# Nanobody variants against a Neisseriaceae oxidoreductase-like domain-containing protein

The target was an oxidoreductase-like domain-containing protein from Neisseriaceae.

Target sequence: MDTTLKTKAEALLGEPLLNDPVRPESWECCGSDCGDACIQTIYRDEKARYDAQQKKLQSLNLSEGG

Starting nanobody, numbered sequentially rather than by an antibody scheme: QVQLQESGGGLVQPGSSLRLSCAASGFTSDDYLEYWVRQAPGKGPEWVSSIRADSGRINYATSVKGRFSISRDNPSKTLYLQMNSLRPEDSAVYYCARYDRDDDDGNSSFKRYRGQGTQVTVSS

This is the structural model for those sequences.
């Protein structure tokens, strides 16, 4: 996405654009639910934010309306 | 321009203590995870302990619980691992690691960062 489209998208979204977060390895935490100090919890939350933003971007007719 | 630098490793006898340090520089986020992983020769990596910057919540691997203590000094941006009652099976290269946002192509991107590691050898 070029700089002009990025600026417009961020203005319409009201937040910075995200990239797909790097997925941690399975061994990078306890391997079970160990709360918000687990890398998997952070990844899961950020992945959800990224996916939601992608859906919003698809609805914002930026590239198709241009 | 981000960097993690470990120090404090060495050769010690069983039952000894060591304190590892990890100096962080170039990071600007307020909510991130810092953690220690270790890797012994011929074995896969093993997670040791984590601390989350925002909440201050801490977790330990079962193998180190009660012996190791993770902490962070926010003014100096330094992560610590206090290792007590060291055993030969604790011998490994210890890596400081961080899961944090970075500006990648102008976008916010969660990435993993790791230092070069510091050797801990526990031997009689």
């Amino acid at each position: 996405m070029d700089t002009t489209l990025k600026t417009k998208a961020e203005a319409l979204l009201g937040e910075p654009l995200l990239n797909d977060p790097v997925r941690p390895e399975s061994w990078e935490c306890c391997g079970s639910d160990c709360g918000d100090a687990c890398i998997q919890t952070i990844y899961r939350d950020e992945k959800a934010r990224y996916d939601a933003q992608q859906k919003k971007l698809q609805s914002l007719n930026l590239s198709e309306g241009g | 321009q981000v960097q993690l630098q470990e120090s404090g490793g060495g050769l010690v006898q069983p039952g000894s203590s060591l304190r590892l340090s990890c100096a962080a520089s170039g990071f600007t986020s307020d909510d991130y995870l810092e953690y220690w992983v270790r890797q012994a020769p011929g074995k896969g990596p093993e997670w040791v302990s984590s601390i989350r910057a925002d909440s201050g919540r801490i977790n330990y691997a079962t193998s180190v619980k009660g012996r190791f203590s993770i902490s962070r000094d926010n003014p100096s941006k330094t992560l610590y691992l206090q290792m007590n009652s060291l055993r030969p099976e604790d011998s490994a290269v210890y890596y400081c690691a961080r899961y944090d946002r970075d500006d990648d192509d102008g976008n916010s991107s969660f990435k993993r960062y790791r230092g070069q590691g510091t050797q801990v050898t526990v031997s009689s």

All structures and effects on binding described here were computational predictions, not measurements.

## 1. Arg112→Asp

Arg112→Asp, in the binder's CDR3 loop, was predicted to be strongly deleterious relative to the starting design. The arginine had formed a salt bridge with target Glu28 and lain against target Val22 and Ile39. With aspartate, the nanobody could not be placed reliably on the target. The likely reason was that an attraction to Glu28 had become a repulsion. The starting sequence remained the working design.

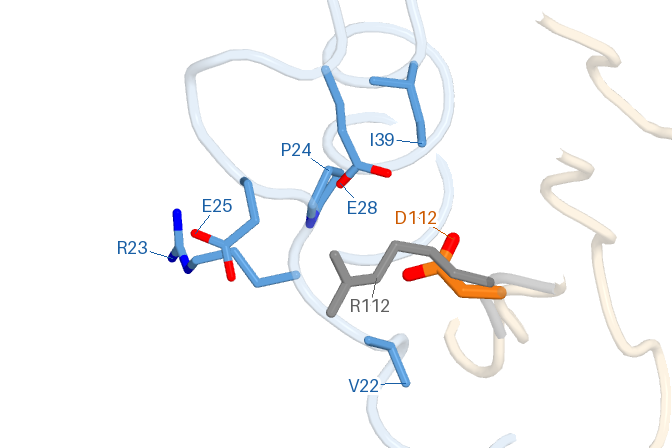
Arg112→Asp laid onto the earlier design's pose, with the old side chain in gray, the new one in orange and target residues, including Val22, Glu28 and Ile39, in blue. In every panel, a dashed line is a polar contact in that particular model; the text follows the consensus of the predictions, so the two can differ.

## 2. Ser109→Thr

With Ser109→Thr in CDR3, the modelled interface improved. Serine had rested against Asn19 in a target loop, and threonine kept that contact while adding a hydrogen bond to the same residue. A closer fit may explain the gain, although the comparison could not separate the hydrogen bond from the bulk of the extra methyl group. This variant became the working design.

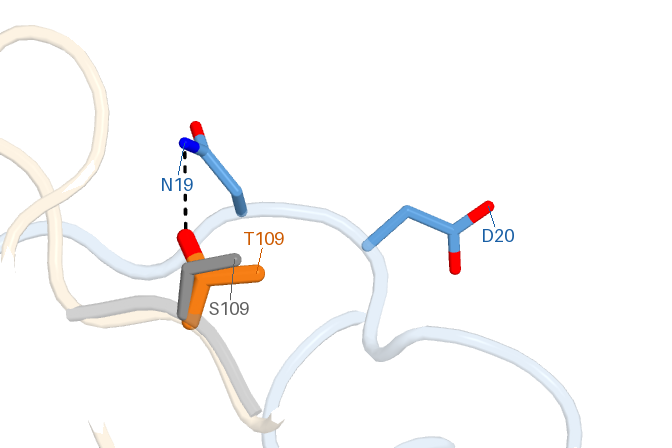
Ser109→Thr beside target Asn19 and Asp20.

## 3. Ser108→Tyr/Thr109→Lys

The CDR3 pair Ser108→Tyr/Thr109→Lys was expected to reduce affinity and was not kept. Tyr108 reached target Pro16 and retained the backbone hydrogen bond to target Asn19, but not the one to Leu17. Lys109 still touched Asn19 without hydrogen bonding to it. Elsewhere, binder Asp104 lost its backbone bond to Asn19, while binder Ser50 met target Ala37. Looser pairing with this target loop may have mattered, but neither mutation could be blamed alone.

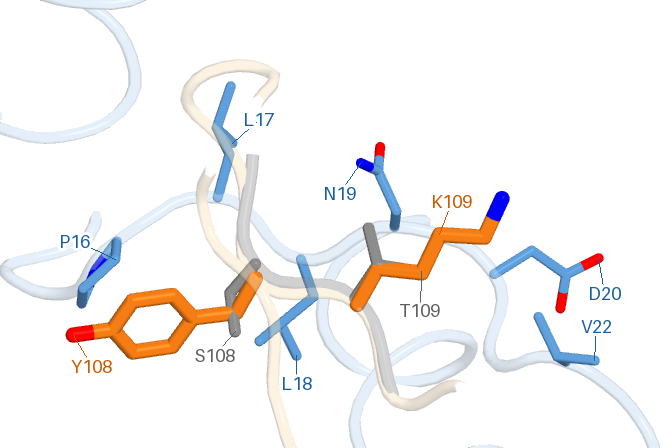
Ser108→Tyr/Thr109→Lys along target residues Pro16 to Asp20 and Val22.

## 4. Arg57→Lys/Tyr99→Met

The modelled interface deteriorated sharply with Arg57→Lys/Tyr99→Met, in CDR2 and CDR3 respectively. Lys57 stayed against target Asp36 but lost arginine's salt bridge. Met99 kept contact with target Ile39 and Ile42, yet gave up target Tyr43 and the hydrogen bond to the backbone of target Val22. Binder Phe110 also lost its backbone bond to Val22.

New hydrogen bonds from binder Trp47 to target Trp27 and from binder Ser50 to target Ala37 did not compensate. Both mutations removed polar contacts, so either could have contributed.

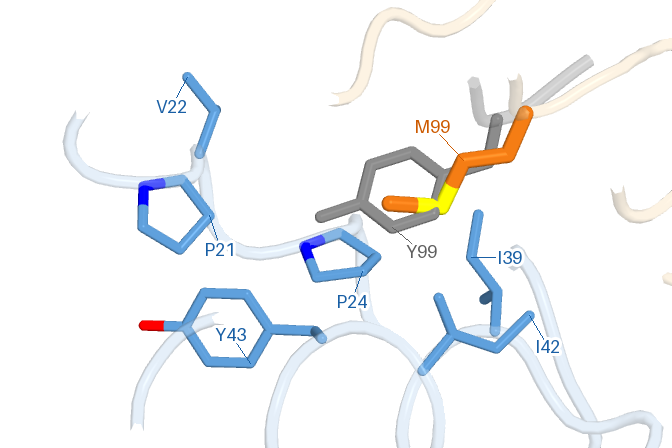
Tyr99→Met among target Val22, Ile39, Ile42 and Tyr43.

## 5. Tyr35→His

Tyr35→His, in CDR1, was predicted to be very harmful. The tyrosine had hydrogen bonded to target Glu28 and nestled against both Glu28 and Ile39, whereas the variant gave no dependable model of the complex. Histidine is shorter and more polar, so it probably could not both reach the carboxylate and cover the isoleucine.

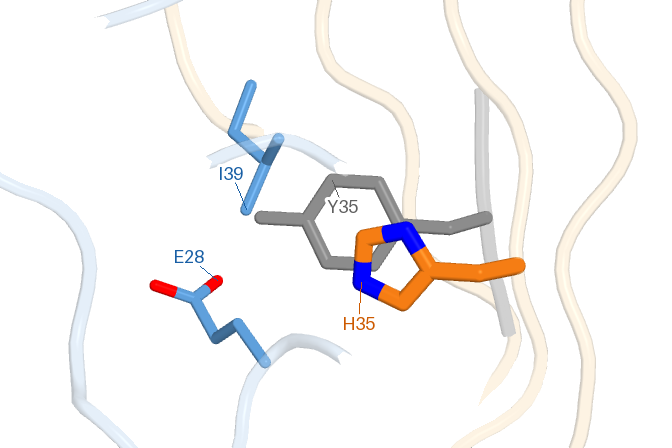
Tyr35→His with target Glu28 and Ile39.

## 6. Arg112→Glu

Arg112→Glu in CDR3 was expected to reduce affinity greatly. In the working design, arginine formed a salt bridge with target Glu28; with glutamate, the binding arrangement became uncertain. Both acidic residues had now fared badly here despite their different lengths, which pointed to charge as the cause.

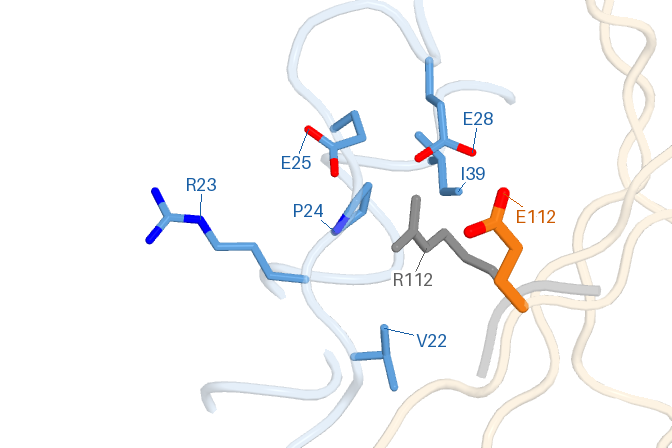
Arg112→Glu laid onto the earlier design's pose, near target Val22, Pro24 and Glu28.

## 7. Leu33→Asn

The CDR1 mutation Leu33→Asn was predicted to be deleterious. Leucine had covered a nonpolar patch formed by target Ala37, Ile39 and Ile42. Asparagine still touched the isoleucines and hydrogen bonded to the Ala37 backbone. Some contacts appeared elsewhere, while binder Asp104 lost its backbone bond to target Asn19. The new hydrogen bond probably did not repay the cost of placing a polar amide against hydrophobic side chains.

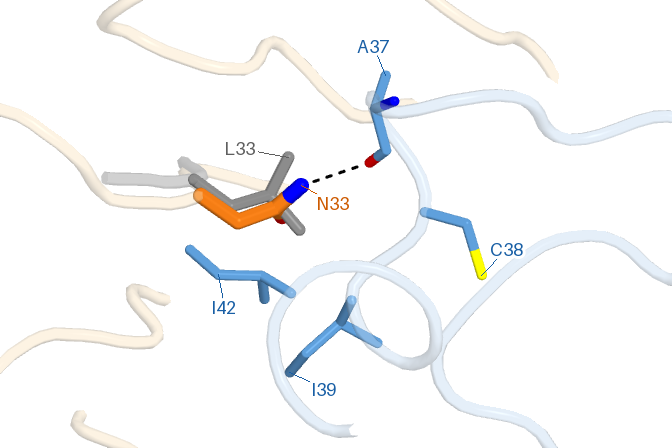
Leu33→Asn facing target Ala37, Ile39 and Ile42.

## 8. Leu33→Tyr/Gly106→Thr

Combining CDR1 and CDR3 mutations in Leu33→Tyr/Gly106→Thr was predicted to be severely harmful. Leu33 had sat on target Ala37, Ile39 and Ile42, and the Gly106 backbone had hydrogen bonded to target Lys6. The variant's placement was too uncertain to show new contacts. Tyrosine might have crowded the patch, or threonine might have restricted a backbone shape that glycine allowed.

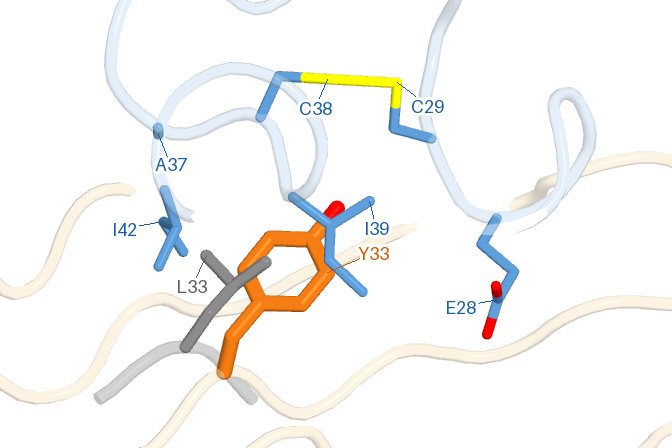
Leu33→Tyr from the paired variant, with target Glu28, Ala37, Ile39 and Ile42.

## 9. Leu33→Tyr

With Leu33→Tyr alone, the modelled interface deteriorated. The ring touched target Ile39 and Ile42 but no longer Ala37. Binder Arg52 also lost contact with Ala37, and binder Asn59 lost its hydrogen bond to target Cys34, although CDR3 gained contacts with target Pro24 and Asn19.

Position 33 seemed to suit a medium-sized aliphatic side chain better than a polar or bulky one. The preceding pair had fared worse still, suggesting that Gly106→Thr added harm, at least alongside Tyr33.

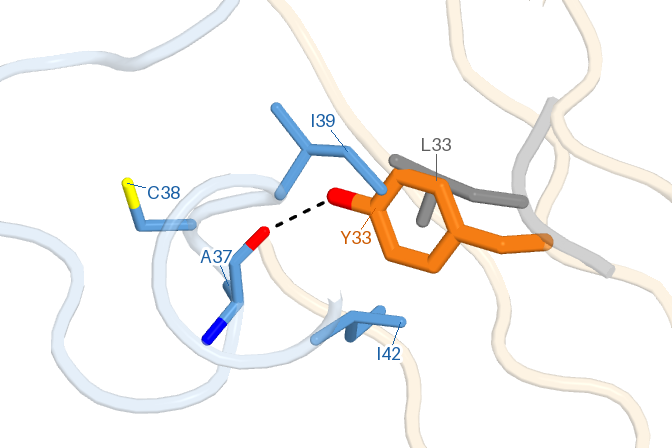
Leu33→Tyr with target Ala37, Cys38, Ile39 and Ile42.

## 10. Phe110→Arg

Phe110→Arg in CDR3 was predicted to be neutral. Like phenylalanine, arginine lay against target Ile42 and Glu46 and made a backbone hydrogen bond with target Val22. It also touched target Pro21 and formed a salt bridge with Glu46. These additions brought no clear advantage, perhaps because stripping water from charged groups offset their attraction. The working design kept Phe110.

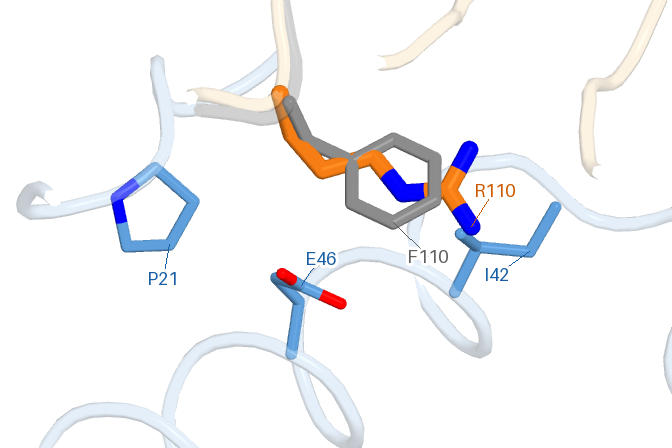
Phe110→Arg beside target Pro21, Ile42 and Glu46.

## 11. Asn59→Ile

Asn59→Ile, in CDR2, was expected to enhance affinity. Asparagine had touched target Cys34 and hydrogen bonded to its backbone, whereas isoleucine settled against target Ala37 and Cys38. Nearby, binder Arg57 shifted its close contact from target Asp36 to Ala37 while keeping its salt bridge. This alanine and cysteine surface apparently gained more from hydrophobic cover than from the hydrogen bond. Ile59 joined Thr109 in the working design.

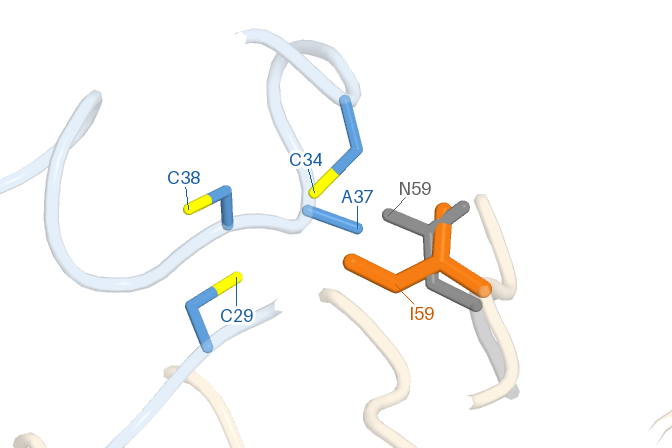
Asn59→Ile with target Cys29, Cys34, Ala37 and Cys38.

## 12. Ser108→Met

The CDR3 mutation Ser108→Met was predicted to be harmless but no real help, and it was not carried forward. Methionine preserved the backbone hydrogen bonds to target Leu17 and Asn19. Nearby, binder Thr109 exchanged its bonds to the target backbone for another bond to Asn19, and binder Asp104 lost one to that residue. Position 108 engaged the target through its main chain, which probably explained the tolerance.

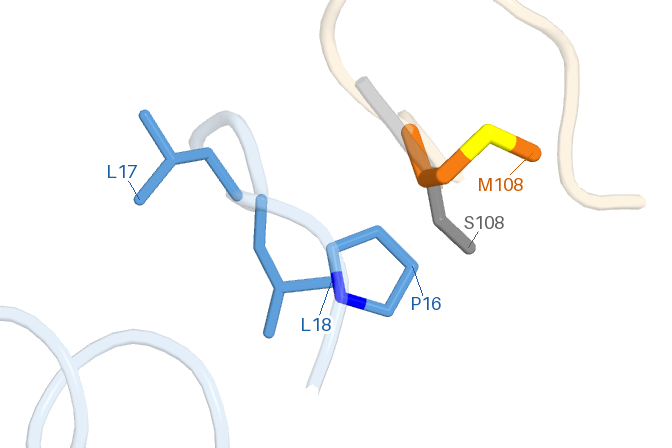
Ser108→Met near target Pro16, Leu17 and Leu18.

## 13. Thr109→Tyr

Thr109→Tyr in CDR3 left the modelled interface about as good as before. In the working design, threonine hydrogen bonded to the backbone of target Asn19 and Asp20. Tyrosine lost those bonds but spread across target Asn19 and Val22. Binder Asp104 also lost its bonds to Asn19, and binder Lys111 replaced Arg112 against Val22. Broader surface contact may have balanced the missing hydrogen bonds. Thr109 was retained.

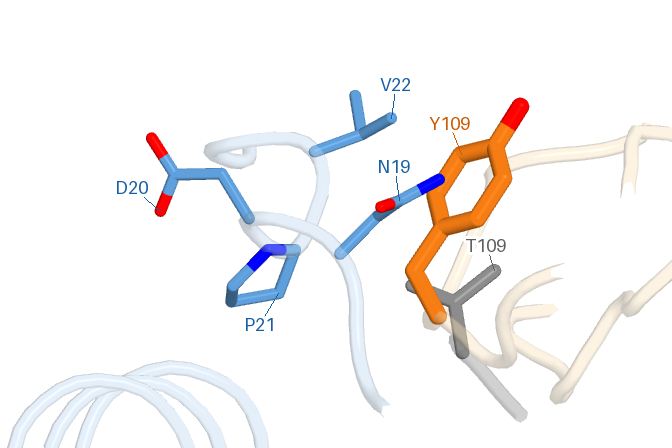
Thr109→Tyr along target Asn19, Asp20, Pro21 and Val22.

## 14. Arg52→Tyr/Ser108→Tyr

Arg52→Tyr/Ser108→Tyr, spanning CDR2 and CDR3, was predicted to be highly deleterious. Tyr52 remained against target Ala37 and Ile42 but lacked arginine's hydrogen bond to the backbone of target Asp36. Tyr108 kept its backbone pairing and touched target Pro16.

The bonds around target Asn19 rearranged as they had in the neutral Ser108→Met variant, which cast suspicion on position 52. However, Tyr108 had now appeared in two unfavorable pairs, and neither mutation was tested alone.

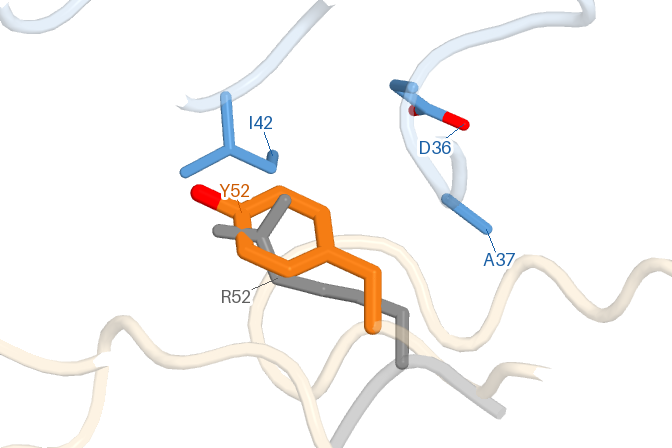
Arg52→Tyr beside target Asp36, Ala37 and Ile42.

## 15. Ile59→Trp/Tyr99→Leu

A large drop in affinity was expected for Ile59→Trp/Tyr99→Leu, in CDR2 and CDR3. Ile59 had covered target Ala37 and Cys38, while Tyr99 had linked the target's Val22 backbone to its helical residues Ile39, Ile42 and Tyr43. No trustworthy arrangement emerged for the variant. Tryptophan may have been too large, and leucine lacks tyrosine's ring and hydroxyl, but their effects could not be separated.

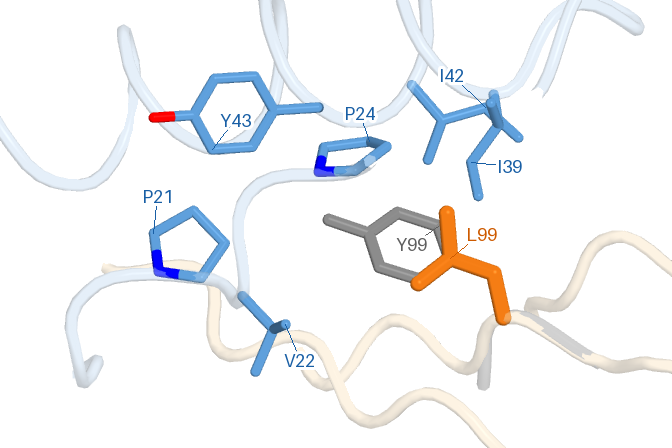
Tyr99→Leu laid onto the earlier design's pose, among target Val22, Ile39, Ile42 and Tyr43.

## 16. Arg52→Phe/Tyr99→Leu

Another CDR2 and CDR3 pair, Arg52→Phe/Tyr99→Leu, was predicted to be very harmful. Arg52 and Tyr99 had hydrogen bonded to the target backbone at Asp36 and Val22 respectively, and neither new side chain could make such a bond. That was a plausible cause, though the complex was modelled too uncertainly to confirm it or to divide the blame.

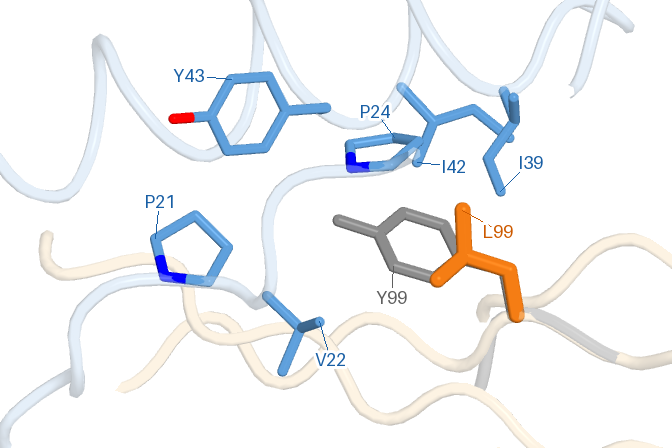
Tyr99→Leu overlaid on the earlier design's pose, with target Pro21, Val22, Pro24, Ile39, Ile42 and Tyr43.

## 17. Asp102→Val/Arg112→Lys

The CDR3 pair Asp102→Val/Arg112→Lys was predicted to be beneficial, and both mutations entered the working design. Position 102 made no consistent contact with the target before or after. Lys112 preserved the salt bridge with target Glu28 and the contact with Val22, though not with Pro24, and binder Lys111 also came to rest on Val22.

These contacts did not clearly explain the gain, and neither mutation could take sole credit. The result was consistent with a need for positive charge at position 112.

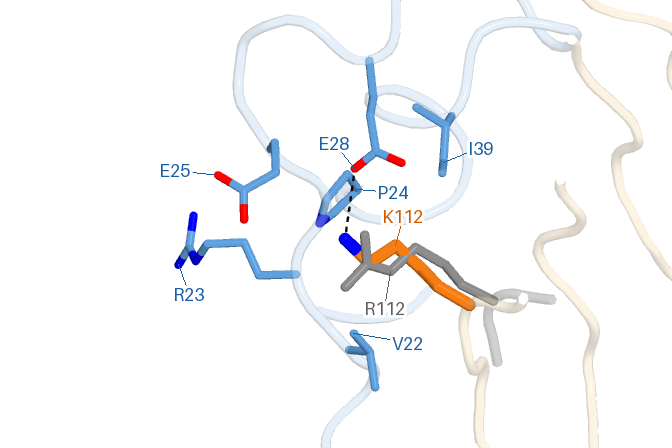
Arg112→Lys near target Val22, Pro24 and Glu28.

## 18. Ile59→Leu

Ile59→Leu in CDR2 was expected to leave affinity essentially unchanged. Isoleucine in the current working design touched target Cys34, Ala37 and Cys38, and leucine did the same. Size and hydrophobicity seemed to matter more here than where the side chain branched. Ile59 stayed.

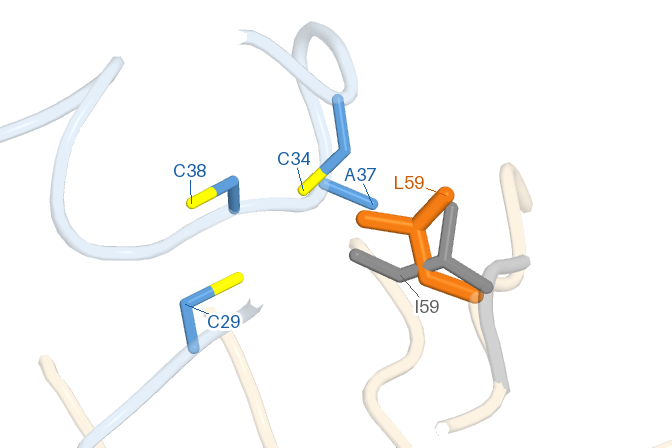
Ile59→Leu with target Cys29, Cys34, Ala37 and Cys38.

## 19. Tyr99→Trp

With Tyr99→Trp in CDR3, the modelled interface deteriorated. Tryptophan kept the contacts with target Ile39, Ile42 and Tyr43 and added Pro24, but lost the hydrogen bond to the target's Val22 backbone. Binder Tyr35, Asp104 and Asn107 also shed contacts with target Glu28, Asn19 and Leu18 respectively. A larger ring apparently could not replace tyrosine's fit and well-placed hydroxyl, and Tyr99 was kept.

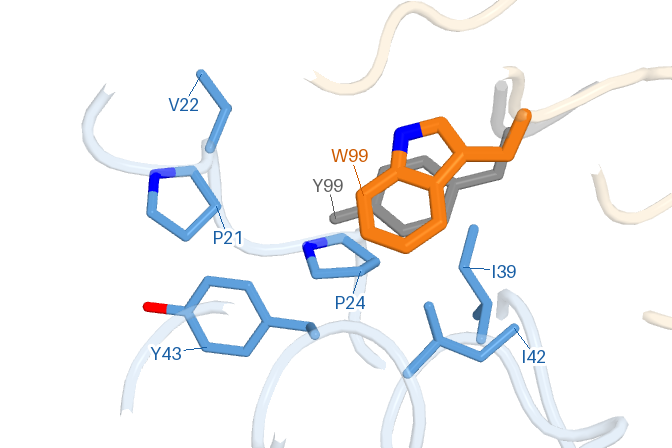
Tyr99→Trp among target Val22, Pro24, Ile39, Ile42 and Tyr43.

## What the predictions favor for this target

The best design overall was variant 17, carrying Asn59→Ile/Asp102→Val/Ser109→Thr/Arg112→Lys. Its interface was modelled with confidence and was predicted to be far better than that of the starting design.

Final sequence: QVQLQESGGGLVQPGSSLRLSCAASGFTSDDYLEYWVRQAPGKGPEWVSSIRADSGRIIYATSVKGRFSISRDNPSKTLYLQMNSLRPEDSAVYYCARYDRVDDDGNSTFKKYRGQGTQVTVSS

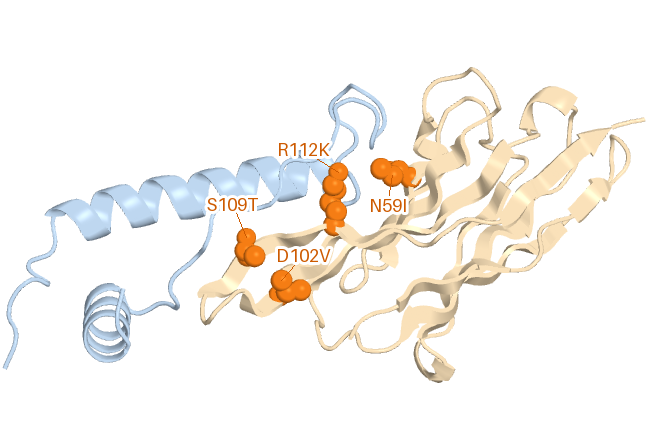
The final complex, with the target in pale blue, the binder in pale orange and side chains that differ from the start as orange spheres.

Around target Glu28 and the hydrophobic patch at Ile39 and Ile42, the predictions favor a binder with leucine at 33, tyrosines at 35 and 99, and a positive side chain at 112. Each tyrosine combined nonpolar contact with a hydrogen bond. Against target Ala37 and Cys38, they favor isoleucine or leucine at binder position 59. Binder Arg52 and Arg57, which engaged target Asp36, appear worth keeping, although they were changed only in pairs. The binder's framework residues Val37, Pro45 and Trp47 covered target Trp27 to Cys30 and were never varied.

Along the target loop from Leu17 to Val22, CDR3 relied heavily on backbone hydrogen bonds and allowed more choice: serine or methionine at 108, threonine or tyrosine at 109, and phenylalanine or arginine at 110. The changes to avoid in the binder, by these predictions, are an acidic residue at 112, histidine at 35, a polar or bulky residue at 33, replacement of Tyr99 and probably threonine at 106.